# Substitutions in a minibinder against a Pasteurellaceae DUF7689 protein

The surface covered by this binder was a helical patch on a DUF7689 domain-containing protein from Pasteurellaceae. It combined greasy leucines and isoleucines with serines, histidines, a tyrosine and charged side chains of both signs.

Target sequence, possibly a single domain of the protein: MNECKNIPTYSKPLDKGESILYKSFFPNLNLATTKETSIATQCYNCVAWTLGVTDDWLWPLYHPYLTDKDTTLADFDRFYQEAGFTRVSNINEAHIIAWGNTLPNGKLYMTHACIAYPQSKQWESKLGAYIRIAHDLDGLKGESYGQPVAYYKKSAGEAVQQNRLKLQRQQPTITHSDLIKLSKALSLLSKNVIHDFDTLYENWIQFWQDSADKNSLLSSNPISRKQSTTYKELIQFGQKNNILPLLILRLYVGDYWALLAYDELQSTESLKVFHGTECHVLEGQHGRARRTVKKYIDSLT

Starting binder, 81 residues: MRFSEAVELVEKLKKEFAKNGVKVDDKLFKKYIKQLKKFKDGLSITLVFALGLIFINKMAENGASEEDIEKAYELMEKVLK

The predicted pose of the binder on its target:
């Protein structure tokens, strides 16, 4: 099902049942003036929303990142430049504001991006997998996202959506001949491996849907989802059992979260796809997933 | 999903095979359902699909034609998406 179609836009007060939680994560947020502008959903993240995208997670994934504190300002500068934006020094020119925090050693890492409407003094953020809000700029300052650190202005050129559609049409097709190869690889796995993989994988996904603390769900950095015992258990199982064909099948059906485990367990670097020369940033996680599936299947004998 | 829901998907697939002239031994469909039953009501759609792909590979091992195998993959995607 494509639940990522028909994402609503509206303006309504924050849910009173969630207000205490939002204040704990964003202590400077003005709960009386902040409005919910769309529903909570896993379909897109903060960076995707700055580009008007509601059906993918966008993040500057140029290489294997170890932690959710390893995305740099240079990564965001490159990402937005490749997406059709230019870094500017004047916040009043900004269409996008990027946020960052610092580690105790002073290292800056990127956390968030929002849309800026400076003429109306409004800002809008998709809060990771959670709701979309219209807020004051200072309202999101604090430990969760840090503070504004970069401003981007839309460059002249092709509209993001038109460029994105063009790039999606250039993505490889996974044929039925390809699926025959994957089917053979799956047939070599024991039913116990298939069963145990599915249990461990679903435990990981359900943890992030049901049990994760809300602060972790507010992160738009997909690497943050490696920070659970359920993920570590999946990886430990995958180090002892060949689960790569099962991860590829999940990527094939659109579950790009499987990229985290695949990229960690796949030892052949040429079978991984990151942004850069092989996958444009506007292709998103869906594009990385599609290209990863094709590369993996092409490598099968 | 529930086991009963997974069985409904397999029965839909069986009907699509019949409509499209794809020949398959009923024993293979029974094995497919038997495998799903071992997972009870904790079935993900991806697990159903994985076992479905394995089912089609067993059709090929049992001598199904290349034309039937190609059609089986088409119908599998249509039914299980």

The binder laid its third helix across the target's Ser183, Leu186 and Leu249, and its fourth beside His176, Ile180 and Tyr252. Its second helix and the following loop reached Lys191, His195 and Asp198.

All structures and binding effects here, however plausible, were computed and not measured. Each round applied substitutions to the working design, the best binder up to that point, and was compared with it.

## Round 1: K38M

The binder's Lys38, in helix 2, had no lasting contact with the target. With methionine there, the binder was predicted to bind more tightly, and K38M was kept. Met38 also stayed clear of the target, although the binder's distant Lys81 now met the target's Tyr252. The local contacts did not explain the gain.

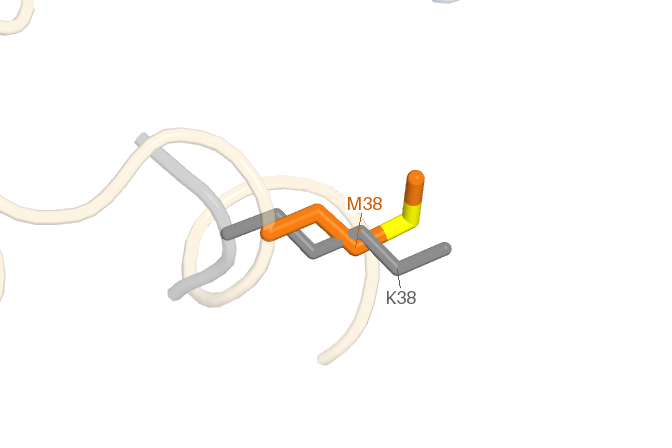
K38M, with the old side chain gray and the new one orange; target residues, blue in other close-ups, are too distant to be drawn. Only one of the repeated predictions is pictured each time, with dashes for its possible hydrogen bonds; the description keeps to bonds found in a majority of the models.

## Round 2: L51A + E74Y

The binder's Leu51, in helix 3, rested against the target's Lys191, while Glu74, in helix 4, grazed His176. The pair of substitutions was predicted to bind far more weakly and was dropped. No reliable placement of the binder emerged. Alanine may have removed useful nonpolar contact, or tyrosine may have been too bulky, but their effects could not be separated.

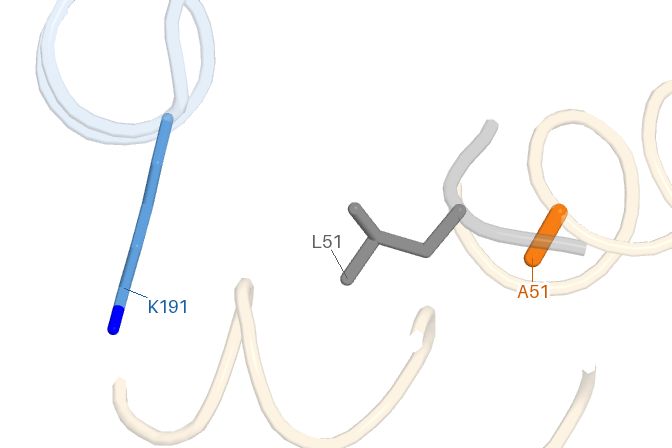
L51A beside the target's Lys191.

## Round 3: S44H + N57D

Ser44, in the binder's loop before helix 3, hydrogen-bonded to the target's Asp198 and touched Glu202. Asn57, in helix 3, lay against Ser183 and Lys184 and hydrogen-bonded to Ser187. Predicted binding was far weaker, with no trustworthy model of the complex, and neither substitution was retained. Histidine is much larger than serine, and aspartate replaces asparagine's hydrogen-bond donor with a negative charge, so either could have disrupted a polar contact.

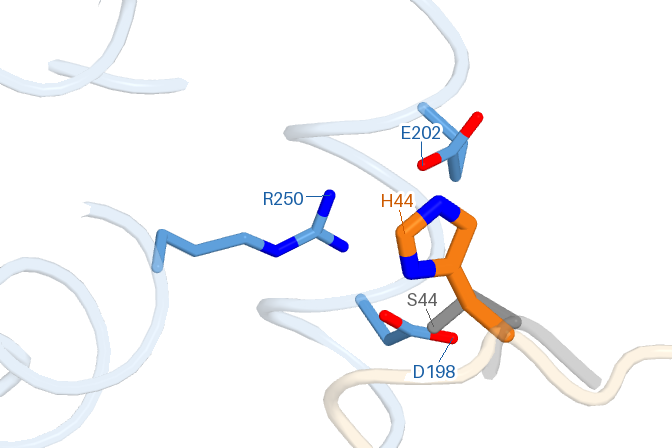
S44H with the target's Asp198, Glu202 and Arg250.

## Round 4: A60I

Ala60, in the binder's helix 3, made no consistent contact with the target. The isoleucine variant was predicted to bind far more tightly and became the working design. Ile60 reached the target's Ile180, while the binder's Asn57 settled against Ser187 and Tyr73 gained a hydrogen bond to the Ile180 backbone. The longer, branched side chain probably buried hydrophobic surface beyond alanine's reach.

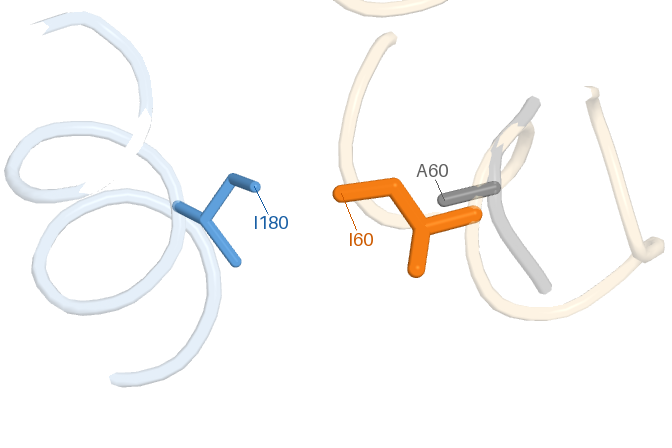
A60I next to the target's Ile180.

## Round 5: Y73T

The binder's Tyr73, in helix 4, touched the target's His176, Leu179 and Ile180, and hydrogen-bonded to Ser183 and the backbone of Leu179 and Ile180. Threonine left predicted binding about the same and was not adopted.

Thr73 kept only the contacts with His176 and Leu179, and Ile60 lost Ile180. However, the binder's Glu74 moved against His176 and Glu77 against Leu179, which may have compensated. A well-connected residue was thus not necessarily an indispensable one.

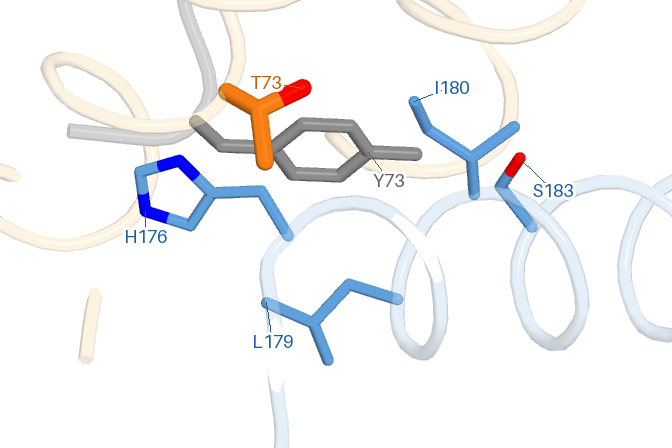
Y73T among the target's His176, Leu179, Ile180 and Ser183.

## Round 6: L43P + E77D

Leu43, in the binder's loop, only brushed the target's Asp198, and Glu77, in helix 4, hydrogen-bonded to Tyr252. Together the substitutions were predicted to bind more tightly, and both were carried forward.

Pro43 remained marginal to the interface. Asp77 kept the hydrogen bond and also nestled against Tyr252, while the binder's Leu47 gained contact with Ile194. Proline may have stiffened the loop, or the shorter acid may have fitted better; neither was tested alone.

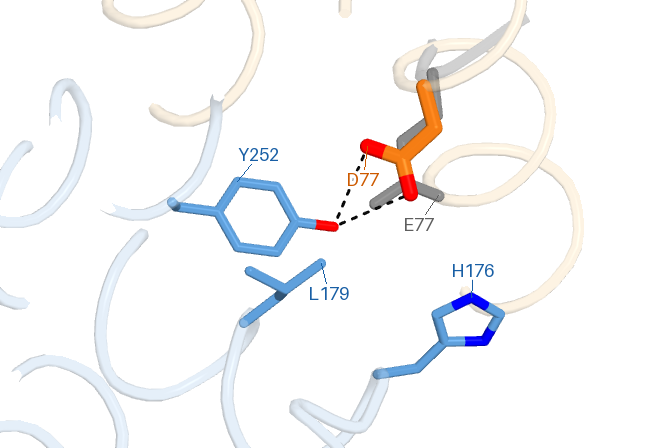
E77D with the target's His176, Leu179 and Tyr252.

## Round 7: E74Q

The binder's Glu74 still only skimmed the target's His176. Its neutral counterpart, glutamine, made no appreciable difference to predicted binding, so glutamate stayed. Gln74 made fuller contact with His176, but apparently neither that contact nor the charge mattered much here.

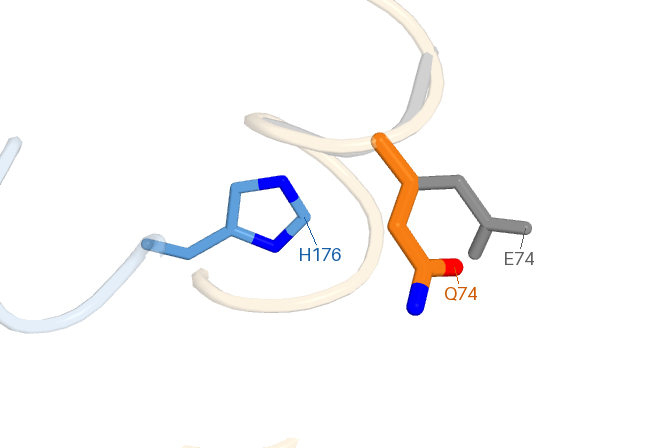
E74Q beside the target's His176.

## Round 8: T46N

Thr46, early in the binder's helix 3, sat against the target's Leu249 and Arg250. With asparagine, the design was predicted to bind more weakly and was set aside.

The binder adopted a different pose, in which Asn46 touched His176 and Leu179 and hydrogen-bonded to His176 and the Ile174 backbone. Threonine's methyl group probably suited Leu249 better than a polar amide did. The new hydrogen bonds belonged to another arrangement and did not simply add to the old interface.

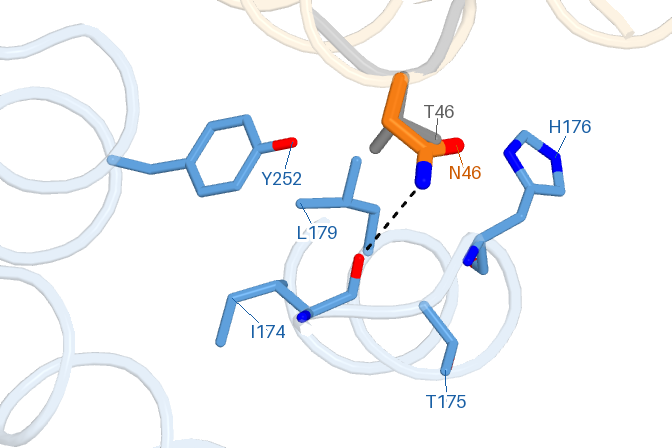
T46N, with the old binder laid onto the new pose, near the target's Ile174, His176 and Leu179.

## Round 9: Q35N

The binder's Gln35, in helix 2, leaned on the target's Lys191. Shortening it to asparagine left predicted binding essentially unchanged, and the working design stood. Asn35 still reached Lys191, perhaps because a flexible lysine can accommodate partners of different lengths.

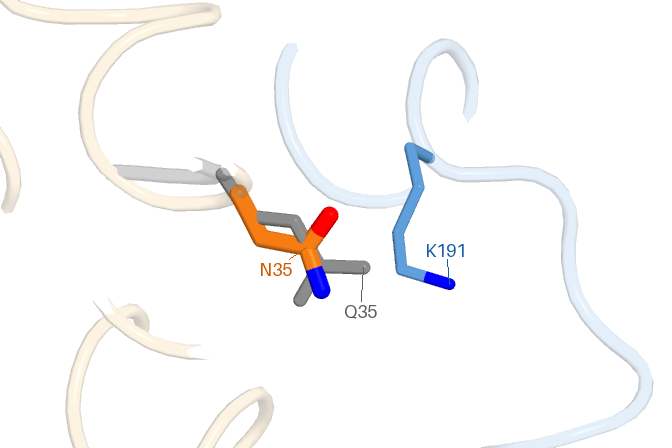
Q35N beside the target's Lys191.

## Round 10: I54W

Ile54, in the binder's helix 3, fitted against the target's Leu186 and Ser187. The tryptophan variant was predicted to bind far more weakly and was discarded.

Trp54 made only glancing contact with Ser183. The binder's Leu53 lost Leu186 and Leu249, and Gln35 lost Lys191, despite new hydrogen bonds from Thr46 to Arg250 and Asn57 to Ser183. The large indole ring probably did not fit, displacing the helix from its hydrophobic partners.

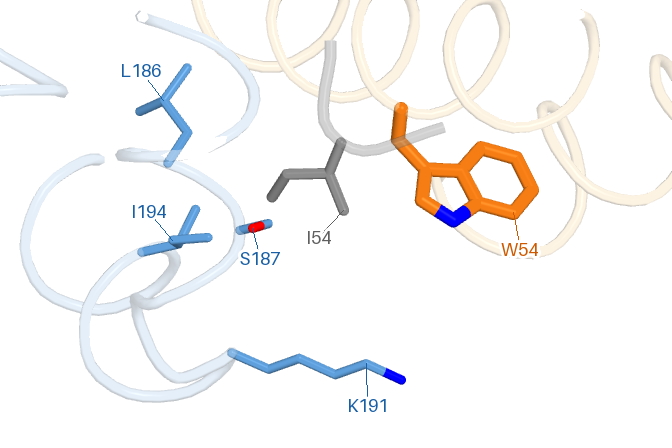
I54W with the target's Leu186, Ser187, Lys191 and Ile194.

## Round 11: F49V + Y73F

The binder's Phe49, in helix 3, contacted the target's Leu249 and Tyr252, while Tyr73 made its hydrogen bonds around Leu179, Ile180 and Ser183. This combination was predicted to bind more weakly and was not kept.

Val49 reached only Leu249, and Phe73 retained the ring contacts without the hydrogen bonds. The binder also lost Asp77's hydrogen bond and Lys81's contact with Tyr252, and Ile54's contact with Ser187. Since Y73T had been tolerated, losing the ring at position 49 was the likelier cause, though this round could not establish it.

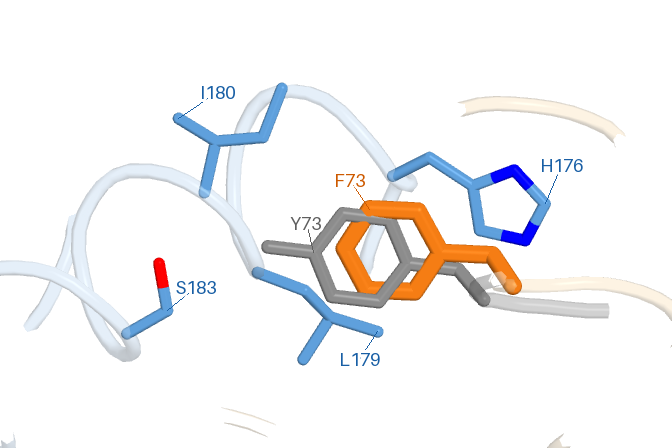
Y73F among the target's His176, Leu179, Ile180 and Ser183.

## Round 12: F39Y

Phe39, in the binder's loop, lay against the target's His195. Tyrosine was predicted to bind about equally well and was not taken up. It preserved that contact and added a hydrogen bond to the Lys191 backbone, possibly just replacing one that water would otherwise make.

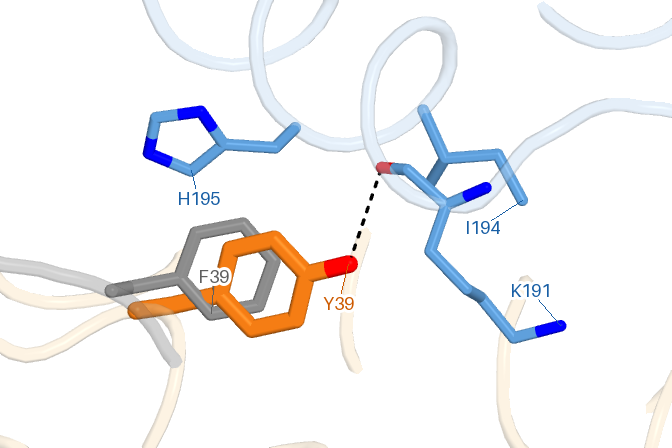
F39Y with the target's Lys191, Ile194 and His195.

## Round 13: Q35V

The binder's Gln35, beside the target's Lys191, was next replaced with valine. Predicted binding hardly moved, so glutamine remained. Val35 also touched Lys191, while the binder's Ile69 lost Ile180. Together with Q35N, this suggested that position 35 needed no particular length or polarity.

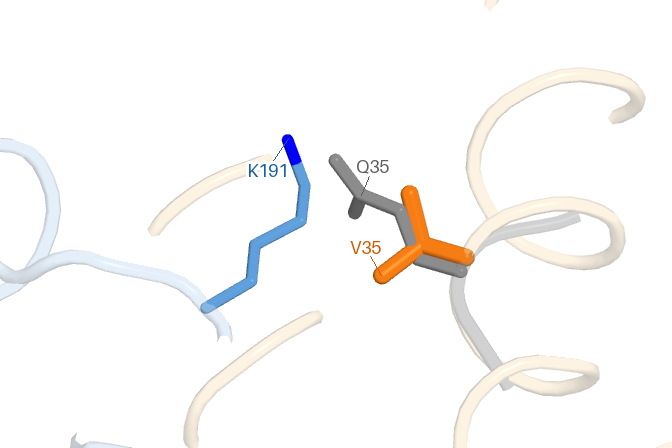
Q35V beside the target's Lys191.

## Round 14: S44H

The binder's Ser44 now hydrogen-bonded to the target's Asp198 through both backbone and side chain, bonded to Arg250 and touched Glu202. Histidine on its own was predicted to bind far more weakly and was rejected.

His44 scarcely reached Asp198. The binder's Phe39 and Pro43 found additional contacts, but Gln35 lost Lys191, Thr46 lost Leu249 and Leu47 lost Asp198. A small hydroxyl probably fitted this charged cluster where a ring could not. S44H could therefore have accounted for round 3, leaving the effect of N57D unknown.

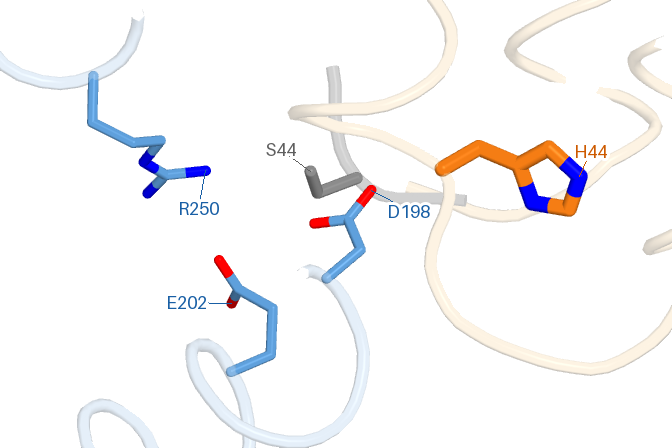
S44H with the target's Asp198, Glu202 and Arg250.

## Round 15: L47Y

Leu47, in the binder's helix 3, touched the target's Ile194 and Asp198. With tyrosine, predicted binding was much the same, and leucine stayed. Tyr47 kept both partners and extended to His195, suggesting room for a ring but little benefit from one.

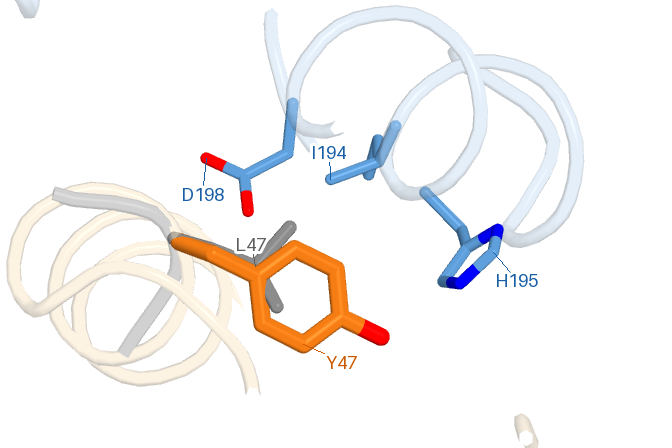
L47Y with the target's Ile194, His195 and Asp198.

## Round 16: F49W

The binder's Phe49, against the target's Leu249 and Tyr252, was enlarged to tryptophan. The variant was predicted to bind far more weakly and was not retained.

Trp49 added contact with Val253, and Thr46 gained a hydrogen bond to Arg250. However, Ser44 lost its own bond to Arg250, Leu47 lost Ile194 and Ile54 lost Ser187. The extra bulk probably shifted helix 3, costing contacts along its length.

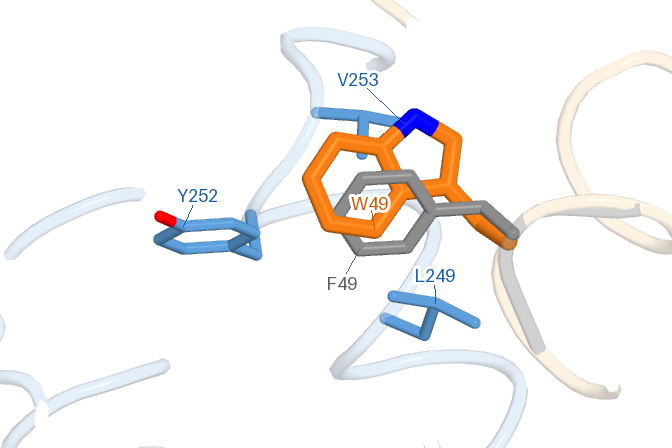
F49W with the target's Leu249, Tyr252 and Val253.

## The resulting design

The best design came from round 6 and carried K38M + L43P + A60I + E77D. It had a confidently modelled interface and was predicted to bind far more tightly than the starting binder.

Final sequence: MRFSEAVELVEKLKKEFAKNGVKVDDKLFKKYIKQLKMFKDGPSITLVFALGLIFINKMIENGASEEDIEKAYELMDKVLK

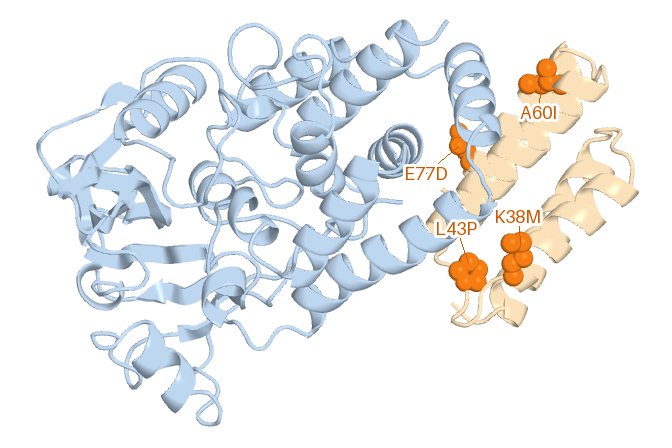
The final complex, with the target pale blue, the binder pale orange and side chains that differ from the start as orange spheres.

## What this target wants from a binder

The predictions favored a closely fitted helix 3, with the binder's Thr46, Phe49, Leu53 and Ile54 covering the target's Leu186, Leu249 and Tyr252. Phenylalanine suited position 49, isoleucine position 54, and a branched hydrophobic residue at position 60 reached the target's Ile180. Leu53 was never varied, so its role rested on contacts alone.

Among polar contacts, the models favored a small serine at binder position 44, beside the target's Asp198 and Arg250. Met38 helped for unclear reasons, and Pro43 and Asp77 were supported only as a pair. Binder positions 35, 39, 47, 73 and 74 each tolerated at least one substitution without predicted gain.

The predictions argued against tryptophan at positions 49 and 54, histidine at 44 and asparagine at 46, and against the pairs L51A + E74Y and F49V + Y73F. They favored reaching uncovered hydrophobic surface while leaving helix 3 seated, whereas an extra hydrogen bond alone promised little.